The target is a CENP-V/GFA domain-containing protein from Rhodobacterales. Its site combines strands rich in aromatic residues, the adjoining loops, and a helix rich in alanine and methionine.

Target sequence: MKGQCLCGAVTVEIEPAQQVLGACHCAMCRKWTSGPLMAVHTTQPIRAEGPVKTYASSQWAERAFCPECGSSLWYAFTAEGAHKGHCFVSAGLFEGTRDLPLSSEVYIDSKPAGYAFAGDHVRLTEAQMMAAAADGMSMGSTGSEGEQQ

Starting design, a 70-residue, three-helix minibinder: GKEEDRKIIKRLFKQMLELKKMARKSSGKERERIKKIIEILMRMVLELYERNGGNNPEWFQYLMYFLMDQ

Predicted complex (target, then binder):
């Protein structure tokens, strides 16, 4: 799946881990984009060309953007280990994400009151996200398991 | 074992949620101190997750989302 930033200076090619959108309503995503981060999850390496700038938002992760036009590109897990390079990639960069279903909203307890997304998908508070992470439950995957393997 | 490690992870998550609540009500050096404690707990979670063969991307994405609000 191939896309680009608003000005076209950055091109991004990805292989989504699942053909769905997630939405993150956390305060940091809203500060970054003025709305939720609408993203596809990737576990395979991203191929990007052009002027990419990063902001180290924690010791584990960075947020990438185009310094020419300001487009948000991705949030990347950067710490060493099996999950290095896993990303949430801004869905708006790709025409191919237009028809993808919204499968989950996270940090729903941080969502501003003035809007809501349609659909019958999971909506998780911060506490519910952590409970799901601890239990290994899938939150919108079509192949989710009730037990860990 | 794996069952014991899952119980520890759940306890660590519960502690991190309480610490995030405290950090939101604090400022300055107190907030930074609380954030450093959360980082230590998250490192323990990541080590336990990897030790148990935790390579499930669905599990890890919720840890990534948690980290997004740091």
């Amino acid at each position: 799946m191939k896309g680009q930033c608003l000005c076209g200076a950055v091109t991004v090619e990805i292989e989504p881990a699942q053909q769905v959108l997630g939405a993150c309503h956390c305060a940091m995503c809203r500060k970054w984009t003025s709305g939720p981060l609408m993203a596809v999850h990737t576990t395979q390496p991203i191929r990007a060309e052009g002027p990419v700038k990063t902001y180290a938002s924690s010791q584990w992760a960075e947020r990438a953007f185009c310094p020419e036009c300001g487009s948000s590109l991705w949030y990347a897990f950067t710490a060493e280990g099996a999950h290095k390079g896993h990303c949430f990639v801004s869905a708006g960069l790709f025409e191919g994400t237009r028809d993808l279903p919204l499968s989950s909203e996270v940090y729903i307890d941080s969502k501003p009151a003035g809007y809501a997304f349609a659909g019958d998908h999971v909506r998780l508070t911060e506490a519910q996200m952590m409970a799901a992470a601890a239990d290994g439950m899938s939150m919108g995957s079509t192949g989710s398991e009730g037990e860990q393997q | 074992g794996k069952e014991e490690d899952r119980k520890i992870i759940k306890r660590l998550f519960k502690q991190m949620l309480e610490l995030k609540k405290m950090a939101r009500k604090s400022s300055g050096k107190e907030r930074e101190r609380i954030k450093k404690i959360i980082e230590i707990l998250m490192r323990m979670v990541l080590e336990l997750y990897e030790r148990n063969g935790g390579n499930n991307p669905e599990w890890f994405q919720y840890l990534m989302y948690f980290l997004m609000d740091q």

All structures and binding outcomes here come from a prediction model, not from experiments. Each mutant is built on the incumbent, the best design so far, and its swaps carry forward only where stated.

## Mutant 1: F60L, Q61I

With F60L and Q61I in helix 3, the binder is predicted to bind worse. Ile61 keeps target Phe88 and adds His41, but Leu60 loses target Phe77, leaning on His83 and His86. The missing aromatic contact may be the cost, though the swaps are not separated.

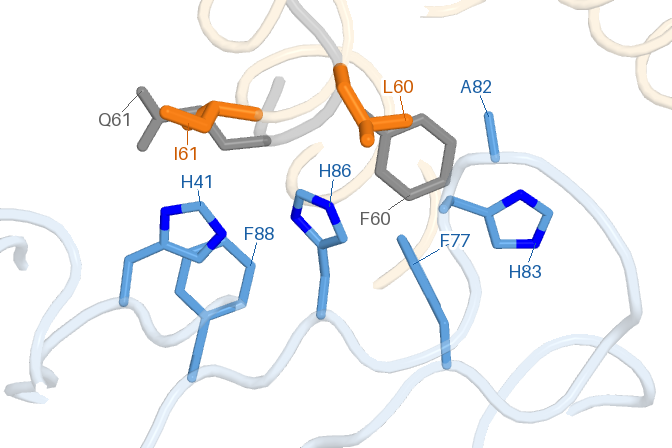
F60L and Q61I (old side chains gray, new orange) with target His41, Phe77, His83 and Phe88 (blue). The close-ups each come from a single predicted structure, whose polar contacts are dashed; the text counts only contacts that most of the models share.

## Mutant 2: I9Y, F60E

For I9Y with F60E, predicted binding is lower. Tyr9 reaches target Ala134 and Met137, while Glu60 hydrogen-bonds to target His83 and His86. These gains apparently cannot replace a ring against target Phe77.

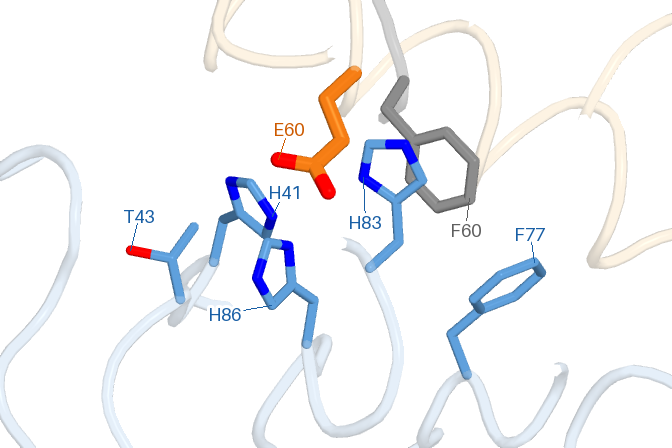
F60E with target His41, Phe77, His83 and His86.

## Mutant 3: K20M, Y65W

Next to the incumbent, the K20M/Y65W mutant binds worse in the model. Met20, in helix 1, gives up lysine's salt bridge to target Glu126 and hydrogen bond to Tyr107. Trp65, in helix 3, still covers target Cys24, Phe88 and Val106, so the lost lysine seems the likelier cause.

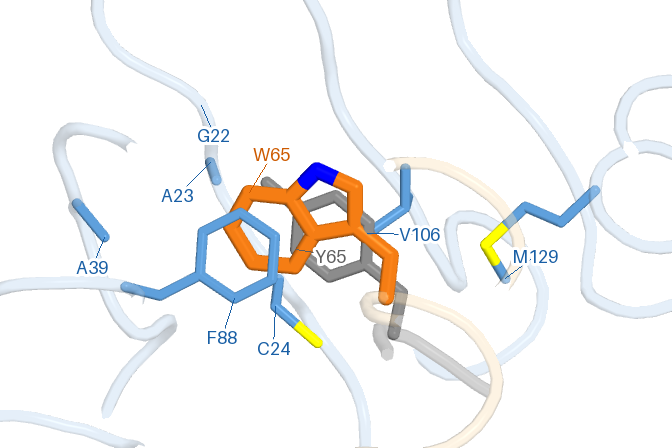
Y65W with target Gly22, Cys24, Phe88 and Val106.

## Mutant 4: E58S, F60S

The E58S/F60S mutant is expected to lose affinity. Binder position 58 has no lasting contact either way. Ser60 leaves target Phe77 and only grazes His83 and His86, probably too small to fill the space.

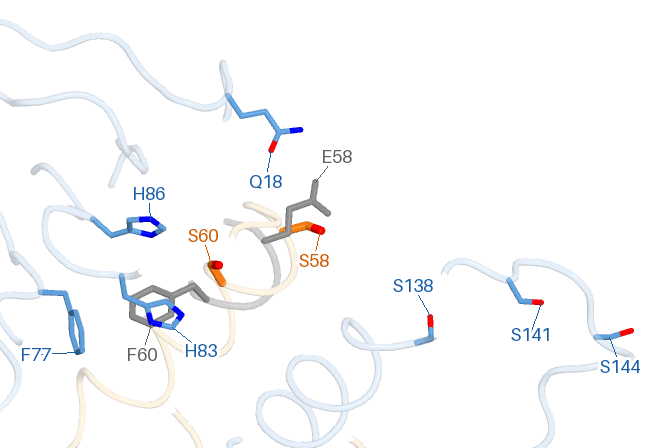
F60S and E58S with target Phe77, His83 and His86.

## Mutant 5: M64F, D69M

M64F with D69M is a large predicted regression. Binder Met64 nestles into the target's strands; the rigid phenylalanine loses Tyr75 and Cys87 there, suggesting a poorer fit. In the binder's tail, Met69 removes a negative charge near target Glu126, but binder Arg24 also loses its salt bridge to that residue.

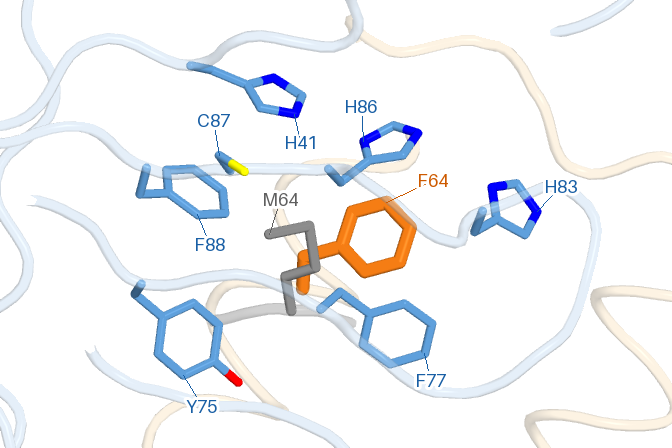
M64F with target Tyr75, Phe77, Cys87 and Phe88.

## Mutant 6: F13L, L67M

With F13L and L67M in place, the binder is predicted to bind better. Leu13 covers target Met130, Ala133 and Ala134 as phenylalanine does, and Met67 keeps target Trp60 while leaving Phe77. Binder Phe60 adds target His86, but the contacts do not clearly explain the gain. Both swaps carry forward.

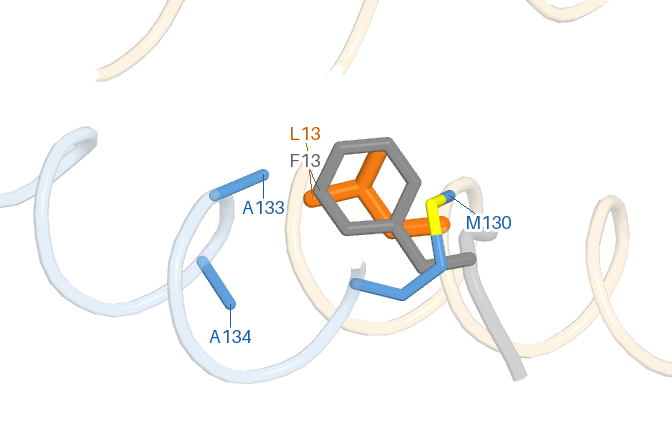
F13L with target Met130, Ala133 and Ala134.

## Mutant 7: K20N, F60Q

For K20N with F60Q, computed binding is much lower. Neutral Asn20 has a hydrogen bond instead of a salt bridge to target Glu126, and loses Tyr107. Gln60 retains only target His83. Weakening two separate patches may explain the size of the drop.

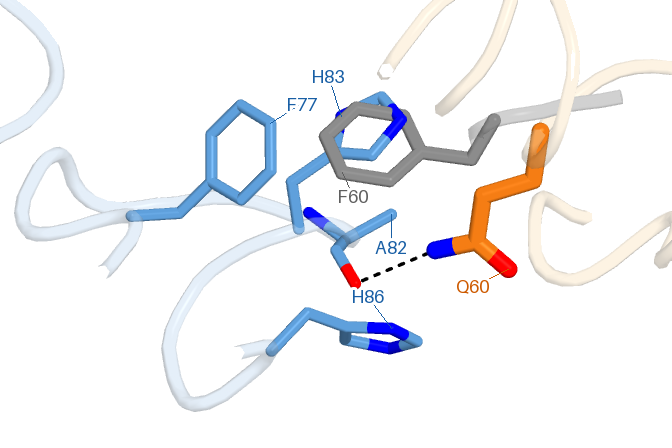
F60Q with target Phe77, His83 and His86.

## Mutant 8: W59G, M64Q

Against the incumbent, the W59G/M64Q mutant is predicted to bind worse. Gly59 merely brushes target Ala133 and Gly136, where tryptophan rests. Gln64 hydrogen-bonds to target His41 and the His86 backbone but loses Tyr75 and Cys87; an amide may suit this largely nonpolar patch poorly.

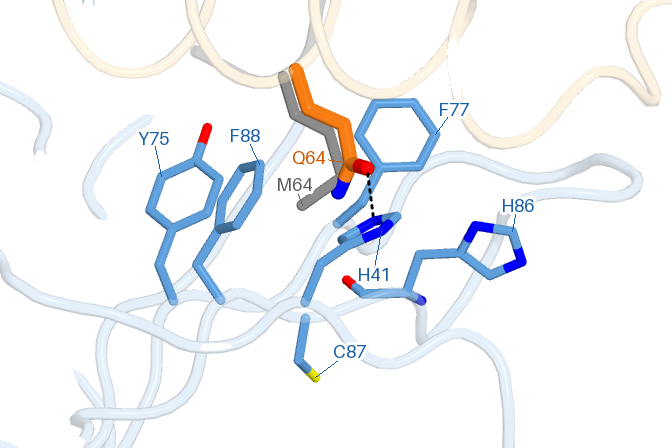
M64Q with target His41, Tyr75, His86 and Cys87.

## Mutant 9: K10R, W59Q

The K10R/W59Q mutant is expected to gain affinity. Arg10 stays against target Ala134 and adds a salt bridge to Asp135. Binder Gln59 hydrogen-bonds to the backbone of target Ala134 as well as Ala133. Polar groups seem to suit this end of the target helix, though neither swap is tested alone. Both join the incumbent.

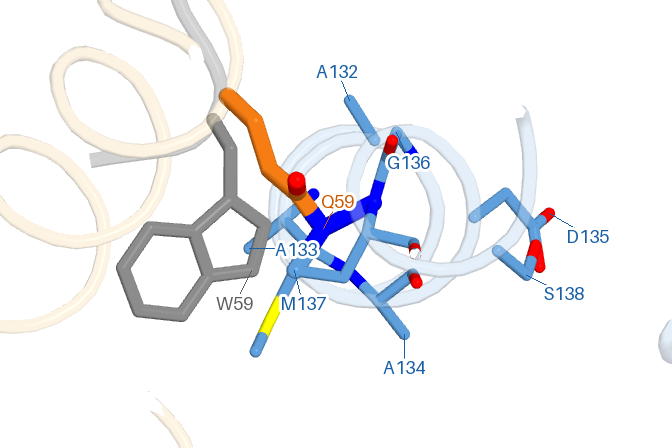
W59Q with target Ala133, Ala134, Gly136 and Met137.

## Mutant 10: L46I, Y65W

L46I with Y65W brings little predicted change from the incumbent. Ile46, in helix 2, touches target Trp60 as well as Phe77. Trp65 adds target Gly22 and Met129 but loses a backbone hydrogen bond to Tyr107, perhaps an even trade.

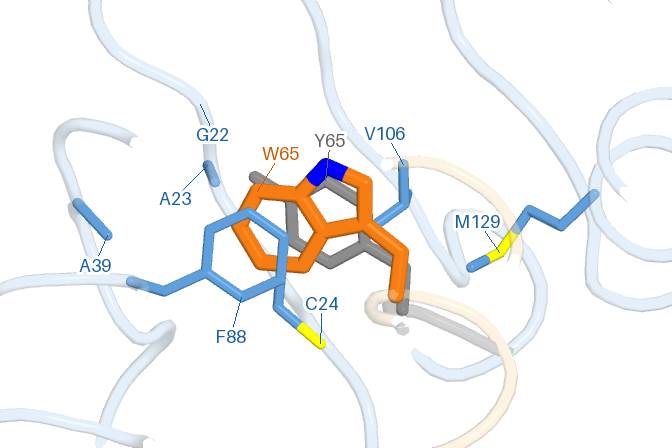
Y65W with target Gly22, Phe88 and Met129.

## Mutant 11: E18A, E50D

With E18A and E50D, the binder is predicted to bind about as well. Binder position 18 lies off the interface. The shorter Asp50 lets go of target Gly81, Ala82 and His83, suggesting that its hold on this loop is dispensable.

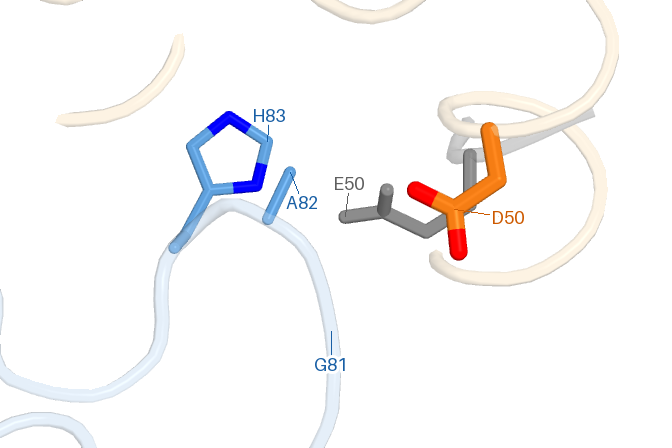
E50D with target Gly81, Ala82 and His83.

## Mutant 12: K14E, Y65W

For K14E with Y65W, modelled binding is roughly steady. Glu14 settles against target Met130, and Trp65 again exchanges its bond to target Tyr107 for wider packing. The extra contact brings no evident benefit.

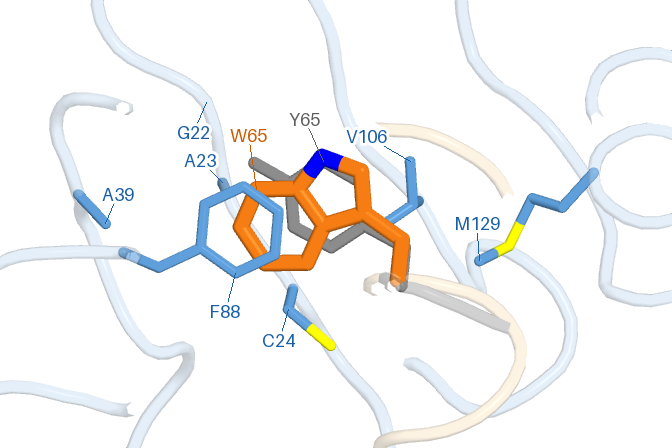
Y65W with target Cys24, Val106 and Met129.

## Mutant 13: F60S, Y65K

Next to the incumbent, the F60S/Y65K mutant binds worse in the model. Ser60 hydrogen-bonds to target His83 but leaves Phe77. Lys65 loses target Cys24 and Tyr107 and brings a charge beside nonpolar Phe88 and Val106. Either missing ring could contribute.

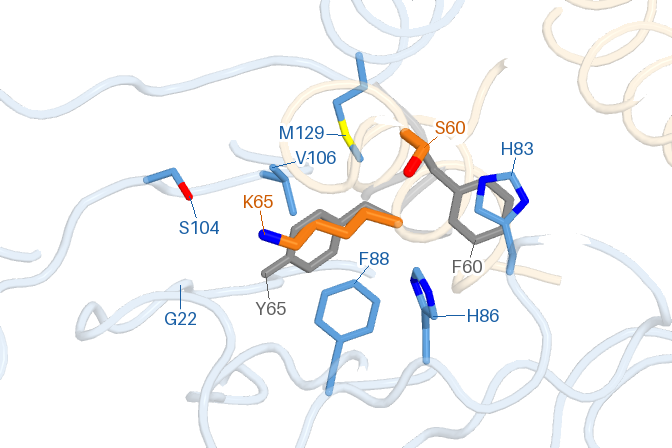
Y65K and F60S with target His83, Phe88 and Val106.

## Mutant 14: Y65W, M68E

The Y65W/M68E mutant is expected to lose affinity. Glu68, at the end of helix 3, forms a salt bridge with target Arg63 and hydrogen bonds with Ser57 and Ser58, but abandons Cys24 and Phe88. Since Trp65 is tolerated in other mutants, losing methionine's packing is the likelier cause.

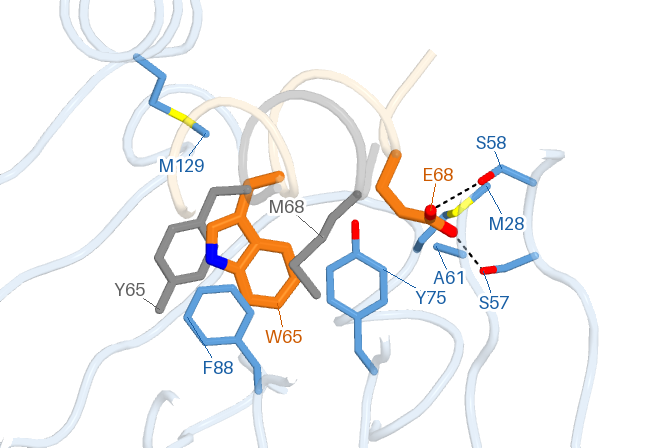
Y65W and M68E with target Ser57, Ser58, Tyr75 and Phe88.

## Mutant 15: Q61K, Y65R

Q61K with Y65R is a large computed regression. The binder sits differently, with Lys61 pairing with target Glu80 and Arg65 lying against target Trp60. Both leave target Phe88, suggesting that its surroundings accept positive charge poorly.

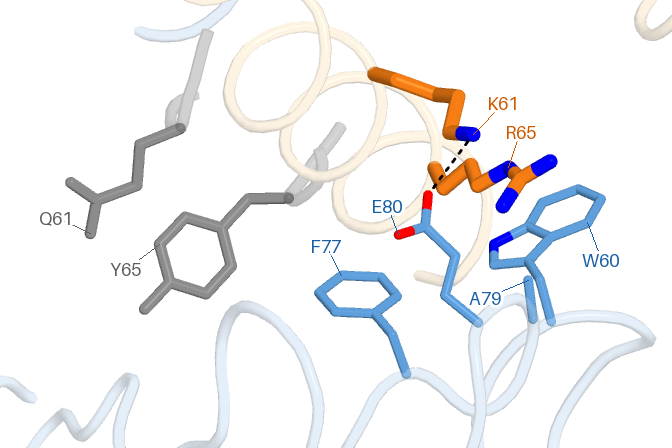
Y65R and Q61K with target Trp60, Phe77 and Glu80, the old binder overlaid on the new pose.

## Mutant 16: K14E, P57E

With K14E and P57E in place, predicted binding is much the same. Glu14 again meets target Met130. Binder position 57 stays peripheral, skimming target Thr43 instead of His41, which may explain its tolerance.

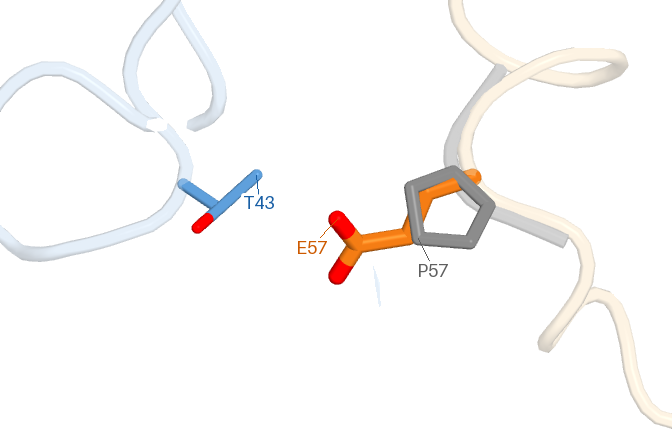
P57E with target Thr43.

## Mutant 17: E3D, F66I

For E3D with F66I, computed binding holds about level. Binder position 3 stays clear of the target. Ile66 keeps target Met130 and the backbone bond to Tyr107 while exchanging Glu126 for Met129, so a ring appears optional here. Helix 1 gains packing as binder Gln59 loses its hydrogen bonds.

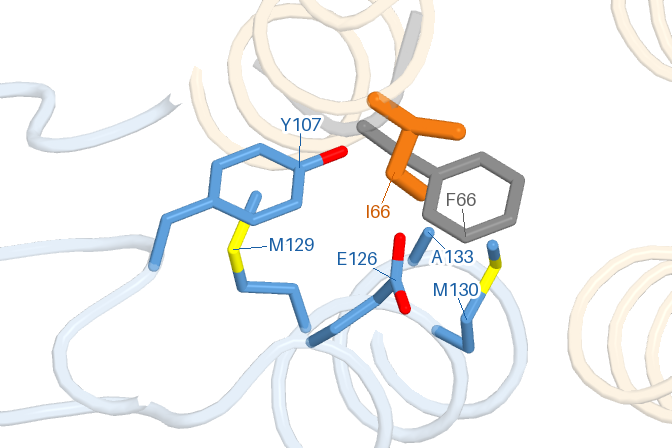
F66I with target Tyr107, Glu126, Met129 and Met130.

## Mutant 18: Y49F, Y65W

Beside the incumbent, the Y49F/Y65W mutant is predicted to bind about equally well. Binder position 49 makes only glancing contact, so its hydroxyl probably matters little. Trp65 preserves the aromatic cover over target Cys24, Phe88 and Val106.

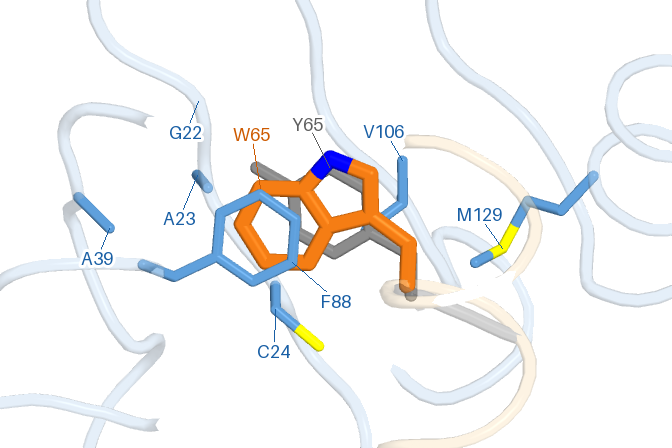
Y65W with target Cys24, Phe88 and Val106.

## The best design

Mutant 9 is the best overall, carrying K10R, F13L, W59Q and L67M. It is predicted to bind far better than the start, and its interface is modelled with confidence.

Final sequence: GKEEDRKIIRRLLKQMLELKKMARKSSGKERERIKKIIEILMRMVLELYERNGGNNPEQFQYLMYFMMDQ

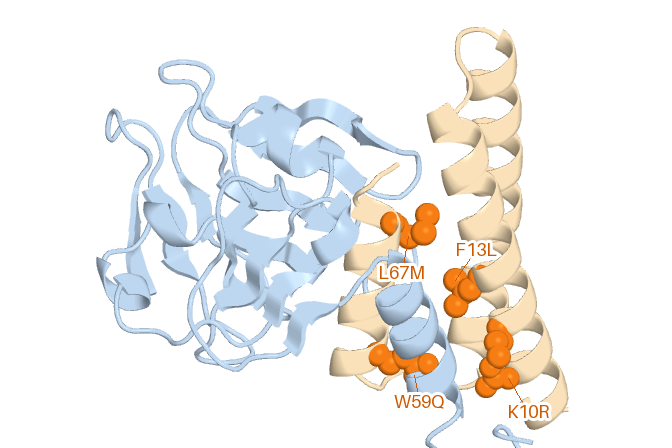
The final complex, target pale blue and binder pale orange, with the swapped side chains as orange spheres.

## What the target wants

The predictions favor a nonpolar core on binder helix 3: Phe60 against target Phe77, flexible methionines at 64 and 68 against target Tyr75 and Phe88, and tyrosine or tryptophan at 65 over target Cys24 and Val106.

Along the target helix, they favor binder Arg10 and Lys20 opposite target Asp135 and Glu126, with leucine at binder position 13 and glutamine at 59. Binder Met67 rests on target Trp60. These preferences are inferred from paired swaps.

The predictions argue against removing the ring at binder position 60, putting a ring or amide at 64, neutralizing Lys20, or adding charge at 65 or 68. New hydrogen bonds in the core do not appear to repay lost packing.